# Substitutions in a minibinder against a flavin reductase-like protein

Target, a flavin reductase-like domain-containing protein: MDQACISAVLDKMDFEVFVLTAADGGRRNGQIVSWVMPATIVPQVPRLLVGVGRMTYTRELIEASRKFALNLLGEDQWPWVPHFGFRSGRDVDKFATVPFEHGVTGSPLLPGVVGHLECQVRAALDAGAHLFYLADVLEVKLVSDREPLRLHQLSEVLPPEEMATMRRLLEQDIPRHMSLL

Starting minibinder, 92 residues: SDQDKFDTPEEFAAYFQELANGYIAALRAAETKKERRKLIASAMVHIFGNLADASLDTLSAMEELLDAMLEAADPDSKEWVEAMKRVVRSRR

Structure prediction before any mutation:
């Protein structure tokens, strides 16, 4: 299989950028996710499918609570990406320096984003390195008129050193994920 | 945090105050919502990155910067800036 061709095709796909948050007891975390899609067209039964890395602290919190929130970032909220994406919440409380409120799920909700979607896990599909959660939407709020931040925009909006850091972390993650497949 | 790059907390606080003054001037000169949002986002990086270790002088500079950000913010940006001001004030 031509790995360069696989990457070239998949890199054409673009995704909105979210902070996935969860809480259980006194613990909380947030991480960057972009593999989020609707799982129904019926407005009375809103569902989402969300990909989450198997080894992440946020996944552990979701397993314990069965609940989470998605915070859809606006284009100008790219500073959340290094903050939530470049470090492990096992080592630091990412919310010590970040404003937030607790939602009905207990999950942190970030101020001024495009919107909040608070979810409860219905089922999970094990893809090896990621779990994909099928979840019911319990609460939703449209928060601002911001245009959503998209994954392909990051090369334009992140400072060069932050972009370089993101690339390095992704490259480091590939062997770790490979060991899980 | 950038504080490890300075010999003393006082030297870092002076550096941060100068950086904050630059953002304040740029925010007041900005002519469009998009330009103001870019400046607010960039300033947030410096606040996020340096809050955990911030001295009282650095916190004061952050509050001055956040006041200017709030003054420049469009209605949807005000919620983010006000929330960040509360976090900074709680660290005093």
């Amino acid at each position: 299989m031509d790995q360069a061709c696989i990457s070239a095709v998949l890199d054409k796909m673009d995704f909105e950028v979210f902070v996935l948050t969860a809480a259980d007891g006194g613990r909380r975390n947030g991480q960057i996710v972009s593999w989020v899609m609707p799982a129904t067209i019926v407005p009375q039964v809103p569902r989402l499918l969300v990909g989450v890395g198997r080894m992440t602290y946020t996944r552990e919190l979701i397993e314990a609570s069965r609940k989470f929130a998605l915070n859809l970032l606006g284009e100008d909220q790219w500073p959340w990406v290094p903050h939530f994406g470049f470090r492990s919440g096992r080592d630091v409380d990412k919310f010590a320096t970040v404003p937030f409120e607790h939602g009905v799920t207990g999950s942190p909700l970030l101020p001024g984003v495009v919107g909040h979607l608070e979810c409860q896990v219905r089922a999970a599909l094990d893809a090896g390195a990621h779990l994909f959660y099928l979840a019911d939407v319990l609460e939703v709020k449209l928060v601002s008129d911001r245009e959503p931040l998209r994954l392909h925009q990051l090369s334009e909006v992140l400072p060069p050193e932050e972009m370089a850091t993101m690339r390095r972390l992704l490259e480091q993650d590939i062997p770790r994920h490979m060991s899980l497949l | 945090s950038d504080q490890d790059k300075f010999d003393t907390p006082e030297e870092f606080a002076a550096y941060f105050q100068e950086l904050a003054n630059g953002y304040i001037a740029a925010l007041r000169a900005a002519e469009t919502k998009k330009e103001r949002r870019k400046l607010i986002a960039s300033a947030m990086v410096h606040i996020f990155g340096n809050l955990a270790d911030a001295s009282l002088d650095t916190l004061s500079a952050m509050e001055e910067l956040l006041d200017a950000m709030l003054e420049a913010a469009d209605p949807d940006s005000k919620e983010w800036v006000e929330a960040m001001k509360r976090v900074v004030r709680s660290r005093r």

The site centered on a short target helix bearing Trp78, Pro79, Trp80 and His83. Target loops supplied Thr97, Pro99, Pro111 and a polar stretch from Ser144 to Arg146, while Glu161 and Glu162 formed an acidic edge. The binder met this surface mainly with helices 2 and 4. Both chains had an Asp76 and a Trp80.

All structures and binding changes described here were computed, not measured. Each trial was made from, and compared with, the best design so far, called the reference.

## Trial 1: F48I

F48I greatly increased predicted affinity. On binder helix 2, Phe48 had rested against target Pro79 and Trp80. Isoleucine kept both contacts and added target His83, while binder Met44 and Arg91 settled against target Pro79 and Thr97, respectively. A compact, branched hydrocarbon probably fitted among these rings better than a flat phenyl group. This variant became the reference.

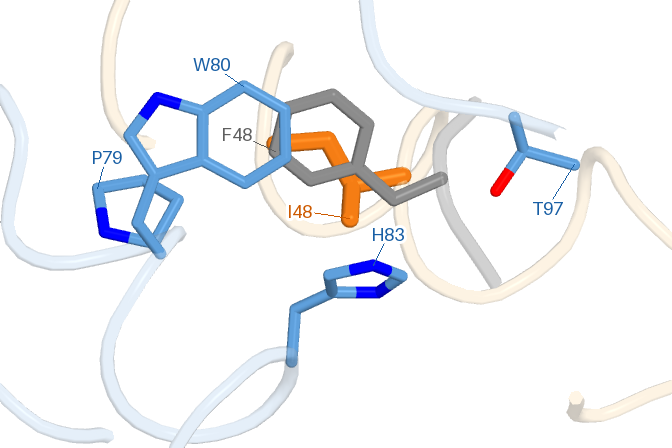
F48I, with the old side chain in gray, the new one in orange, and target Pro79, Trp80, His83 and Thr97 in blue. Only one of the repeated predictions is pictured each time, with dashes for its possible hydrogen bonds; the discussion ignores those that don't recur across predictions.

## Trial 2: R37P/S42T/I48V

R37P/S42T/I48V, all in helix 2, was computed to be strongly unfavorable. The shorter Val48 no longer reached target Pro79, and Pro37 lost most of arginine's contact with target Asp76. Thr42, like serine before it, only grazed target Trp78. Proline lacks a backbone amide hydrogen and may also have disturbed the helix, but the effects were not separated.

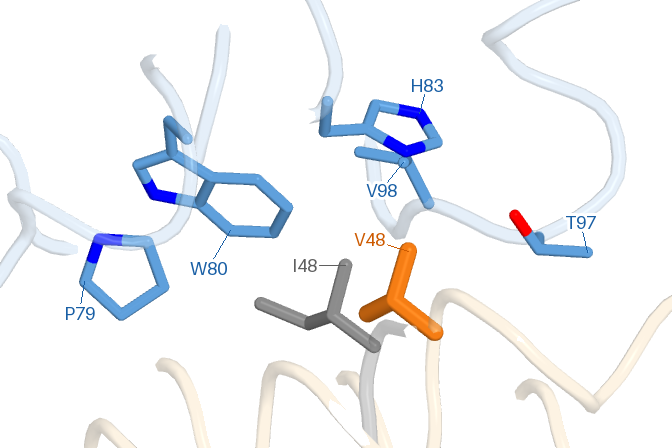
I48V beside target Pro79, Trp80 and His83.

## Trial 3: I48Q/L51A

With I48Q/L51A, predicted affinity decreased sharply. Gln48 traded isoleucine's packing for hydrogen bonds to target Trp80 and, through its backbone, Thr97. In the adjoining binder loop, Ala51 scarcely reached target Thr97, where leucine had rested. The new bonds apparently could not repay the lost nonpolar contact.

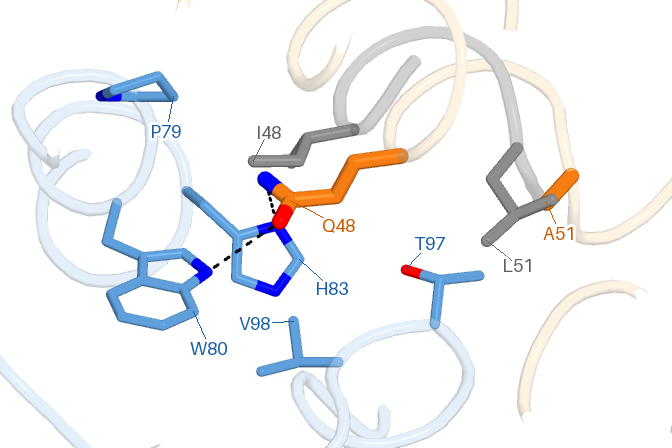
I48Q/L51A with target Pro79, Trp80, His83 and Thr97.

## Trial 4: K33M/A41V/E79R

K33M/A41V/E79R brought a large decrease in predicted affinity. Binder position 33 had no lasting target contact before or after. Val41 touched target Asp76, Trp78 and Pro79 as alanine had, but binder Met44 and Ile48 both lost Pro79, suggesting that the added bulk displaced helix 2. On helix 4, Arg79 gave up target Pro111 and Gly112 for a hydrogen bond to the Val143 backbone, which may also have contributed.

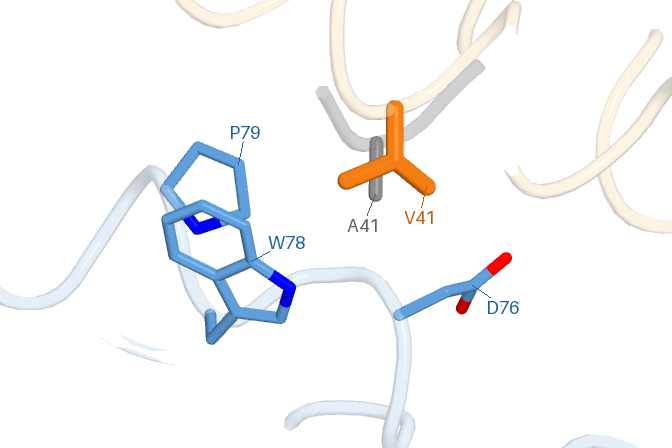
A41V facing target Asp76, Trp78 and Pro79.

## Trial 5: I48Q/R91K

The pair I48Q/R91K was computed to be highly unfavorable. Gln48 again exchanged its packing for a hydrogen bond to target Trp80. Near the binder's C-terminus, Lys91 hydrogen-bonded to the backbone of target Ala96 but lacked arginine's contact with Thr97. Although glutamine was never tested alone, its two appearances suggested that position 48 needed a nonpolar side chain.

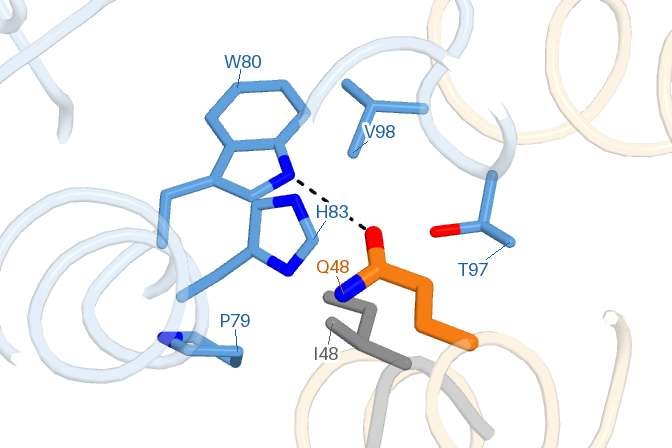
I48Q near target Pro79, Trp80 and His83.

## Trial 6: M44V/W80Y

M44V/W80Y decreased predicted affinity steeply. Binder Trp80, on helix 4, had spanned target Asp76, Gln77, Pro79 and Trp80, whereas tyrosine retained only the last. On helix 2, Val44 hardly reached target Pro79, which binder Ile48 also lost. Both replacements were smaller and probably left the center of the site poorly covered.

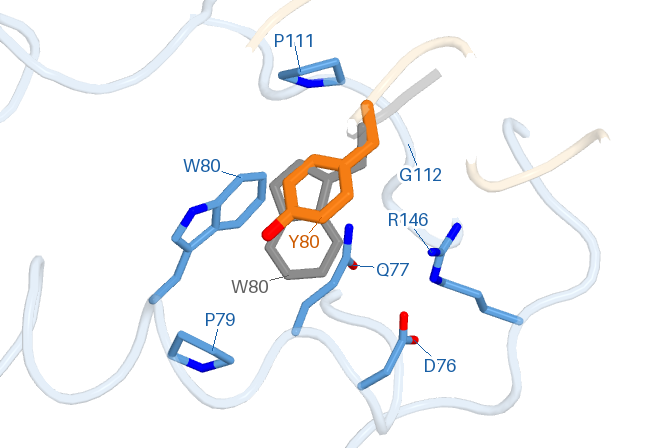
Binder W80Y with target Asp76, Gln77, Pro79 and Trp80.

## Trial 7: A83G

A83G left predicted affinity essentially unchanged. Ala83, on helix 4, had touched target Pro99 and Pro111, while glycine merely brushed Pro99. Binder Glu79 gained a hydrogen bond to the backbone of target Gly112. Either the methyl group mattered little or the new bond offset its loss. The reference was retained.

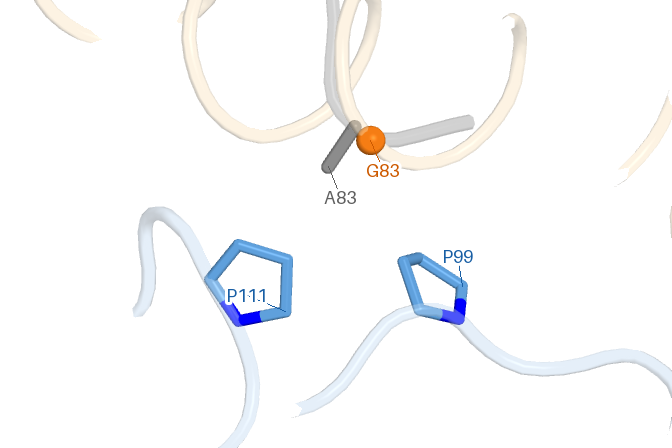
A83G opposite target Pro99 and Pro111.

## Trial 8: D76E/E79Q

D76E/E79Q was computed to be unfavorable. Binder Asp76, on helix 4, had hydrogen-bonded to the backbone of target Asp145. The longer glutamate lost that bond while remaining near Asp145's negative charge. Gln79 only skimmed target Gly112 and Val143, where Glu79 had lain against Pro111 and Gly112. Either loss could have accounted for the result.

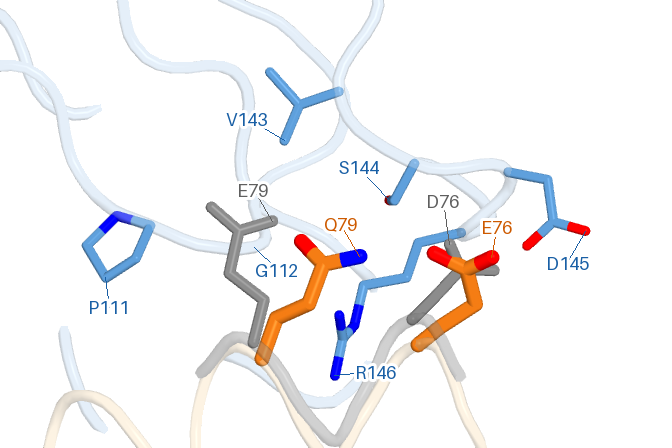
D76E/E79Q with target Pro111, Gly112 and Val143 through Arg146.

## Trial 9: G49K/P75K/A83G

With G49K/P75K/A83G, predicted affinity increased. Neither Gly49 on helix 2 nor Pro75 on helix 4 had engaged the target steadily, but Lys49 formed a salt bridge with target Glu161, and Lys75 another with Asp145. Gly83 behaved as in trial 7, where it had been neutral, so charge pairing at the rim was the likelier source of the gain. All three substitutions entered the reference.

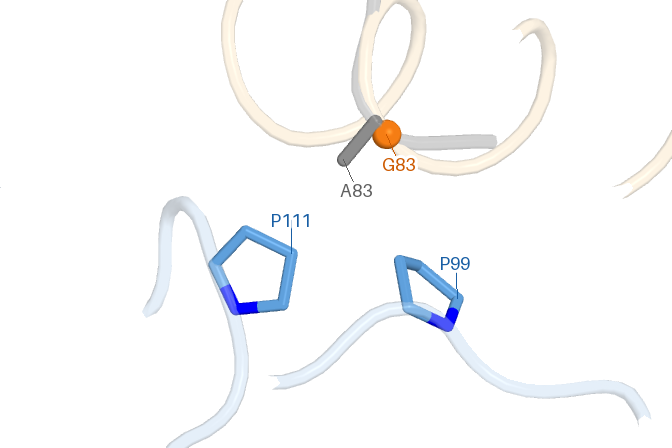
A83G alongside target Pro99 and Pro111.

## Trial 10: E79D

E79D was computed to be about neutral and was not kept. The shorter aspartate lost the hydrogen bond to target Gly112 and most of the contact with Pro111 and Gly112. Elsewhere, binder Asp2 approached the similarly charged target Glu161. Glutamate's interactions at binder position 79 therefore seemed to contribute little.

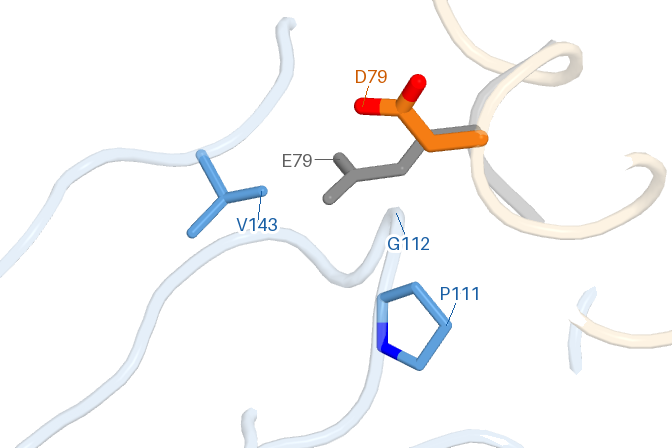
E79D near target Pro111, Gly112 and Val143.

## Trial 11: D76H/S77D/V87L

D76H/S77D/V87L, all in helix 4, greatly decreased predicted affinity. His76 hydrogen-bonded to target Asp145, but no longer to its backbone. Asp77 turned serine's hydrogen bond with target Arg146 into a salt bridge, and Leu87 shifted from target Pro99 to Val98. Although the charges looked better matched, binder Ala41 lost target Trp78, and binder Met44 and Ile48 lost Pro79. Those central losses plausibly outweighed any local benefit.

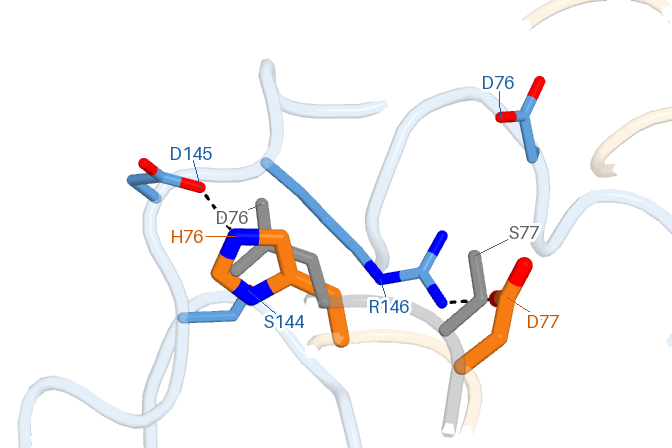
D76H/S77D beside target Ser144, Asp145 and Arg146.

## Trial 12: D76W/R91T

D76W/R91T was computed to be very unfavorable. Like histidine, Trp76 added contact with target Arg146 and bonded to Asp145, but gave up the bond to its backbone. The short Thr91 lost arginine's hold on target Ala96 and Thr97, and binder Ala41 and Met44 lost target Pro79. A ring at position 76 may have shifted the binder, though the loss at position 91 could have mattered as much.

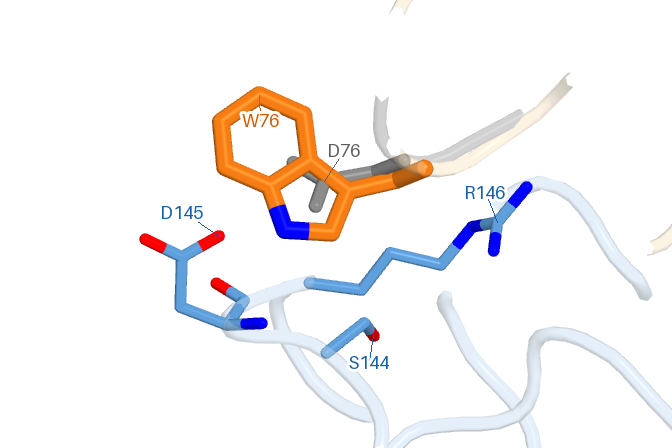
D76W against target Ser144, Asp145 and Arg146.

## Trial 13: G22E/T58V/V87H

After G22E/T58V/V87H, predicted affinity decreased sharply. Binder positions 22 and 58, on helices 1 and 3, had no stable target contact in either form. His87 kept valine's contacts with target Thr97 and Pro99 and added hydrogen bonds to the Ala96 and Val98 backbones, yet binder Met44 and Ile48 lost target Pro79. As with leucine, extra bulk at position 87 may have unseated the core, although effects of the other two substitutions on the fold could not be excluded.

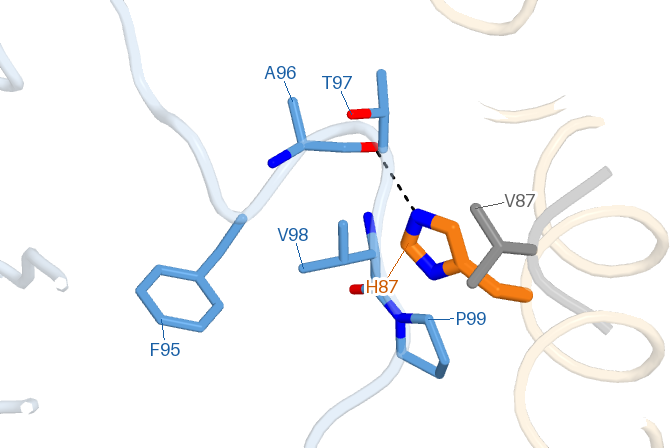
V87H with target Phe95 through Pro99.

## Trial 14: V45L/E79L

V45L/E79L was computed to be favorable and became the reference. On helix 2, Leu45 preserved valine's contacts with target Trp78 and Pro79 and extended to Pro159. Leu79 still touched target Gly112, without glutamate's hydrogen bond or its contact with Pro111. Wider nonpolar coverage at position 45 was a plausible explanation, but neither leucine was tested alone.

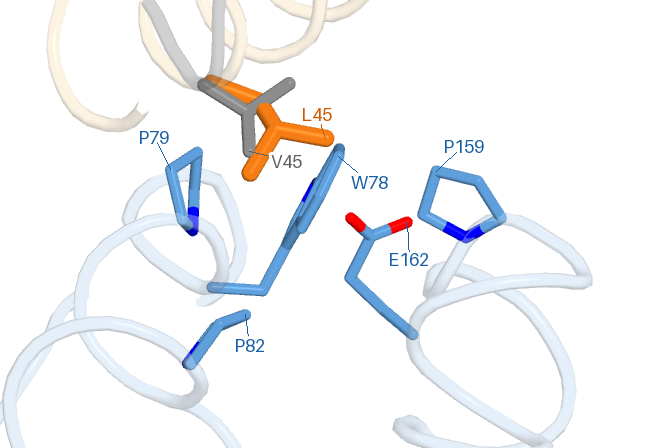
V45L among target Trp78, Pro79 and Pro159.

## Trial 15: K75Q

K75Q made no appreciable difference to predicted affinity, and the reference stood. Gln75 lost the salt bridge to target Asp145 and formed no lasting contact in its place. That bridge thus appeared dispensable, pointing to Lys49, or the removal of binder Pro75, as the useful change in trial 9.

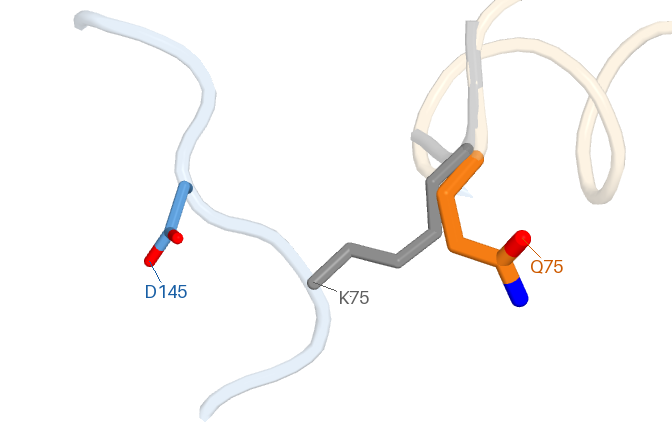
K75Q near target Asp145.

## The final design and what the target wants

The best design came from trial 14. It carried V45L/F48I/G49K/P75K/E79L/A83G, and its predicted affinity was far higher than that of the start.

Final sequence: SDQDKFDTPEEFAAYFQELANGYIAALRAAETKKERRKLIASAMLHIIKNLADASLDTLSAMEELLDAMLEAADKDSKLWVEGMKRVVRSRR

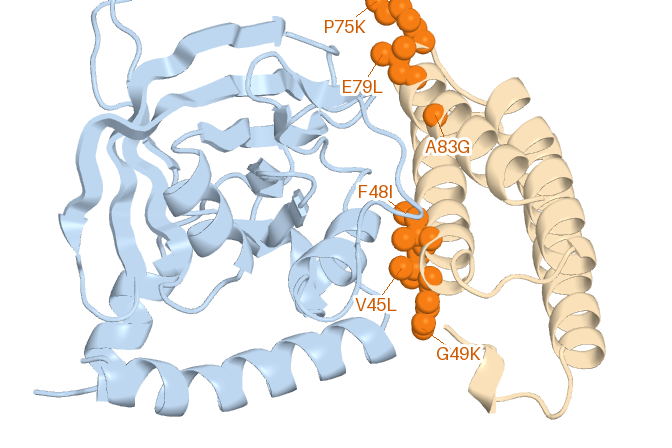
The final complex, with the target in pale blue, the binder in pale orange, and side chains that differ from the start as orange spheres.

Above all, the predictions favored close nonpolar coverage of target Trp78, Pro79, Trp80 and His83. The binder supplied it with a small Ala41, a long Met44, aliphatic Leu45 and Ile48, and a broad Trp80. Every strongly unfavorable variant lost or weakened the contact between binder Met44 and target Pro79.

Around this core, the favored binders kept Leu51, Val87 and Arg91 against the target loop around Thr97, and a short Asp76 bonded to the backbone of target Asp145, although changes at these positions were only tested in combinations. A positive charge at binder position 49 appeared to suit target Glu161 and Glu162, while positions 75, 79 and 83 tolerated some variation.

The predictions argued against phenylalanine at binder position 48 and, less directly, against valine or glutamine there, smaller residues at 44 and 80, proline within helix 2, and added bulk at 41, 76 or 87. New hydrogen bonds and salt bridges did not preserve predicted affinity when the central packing was lost.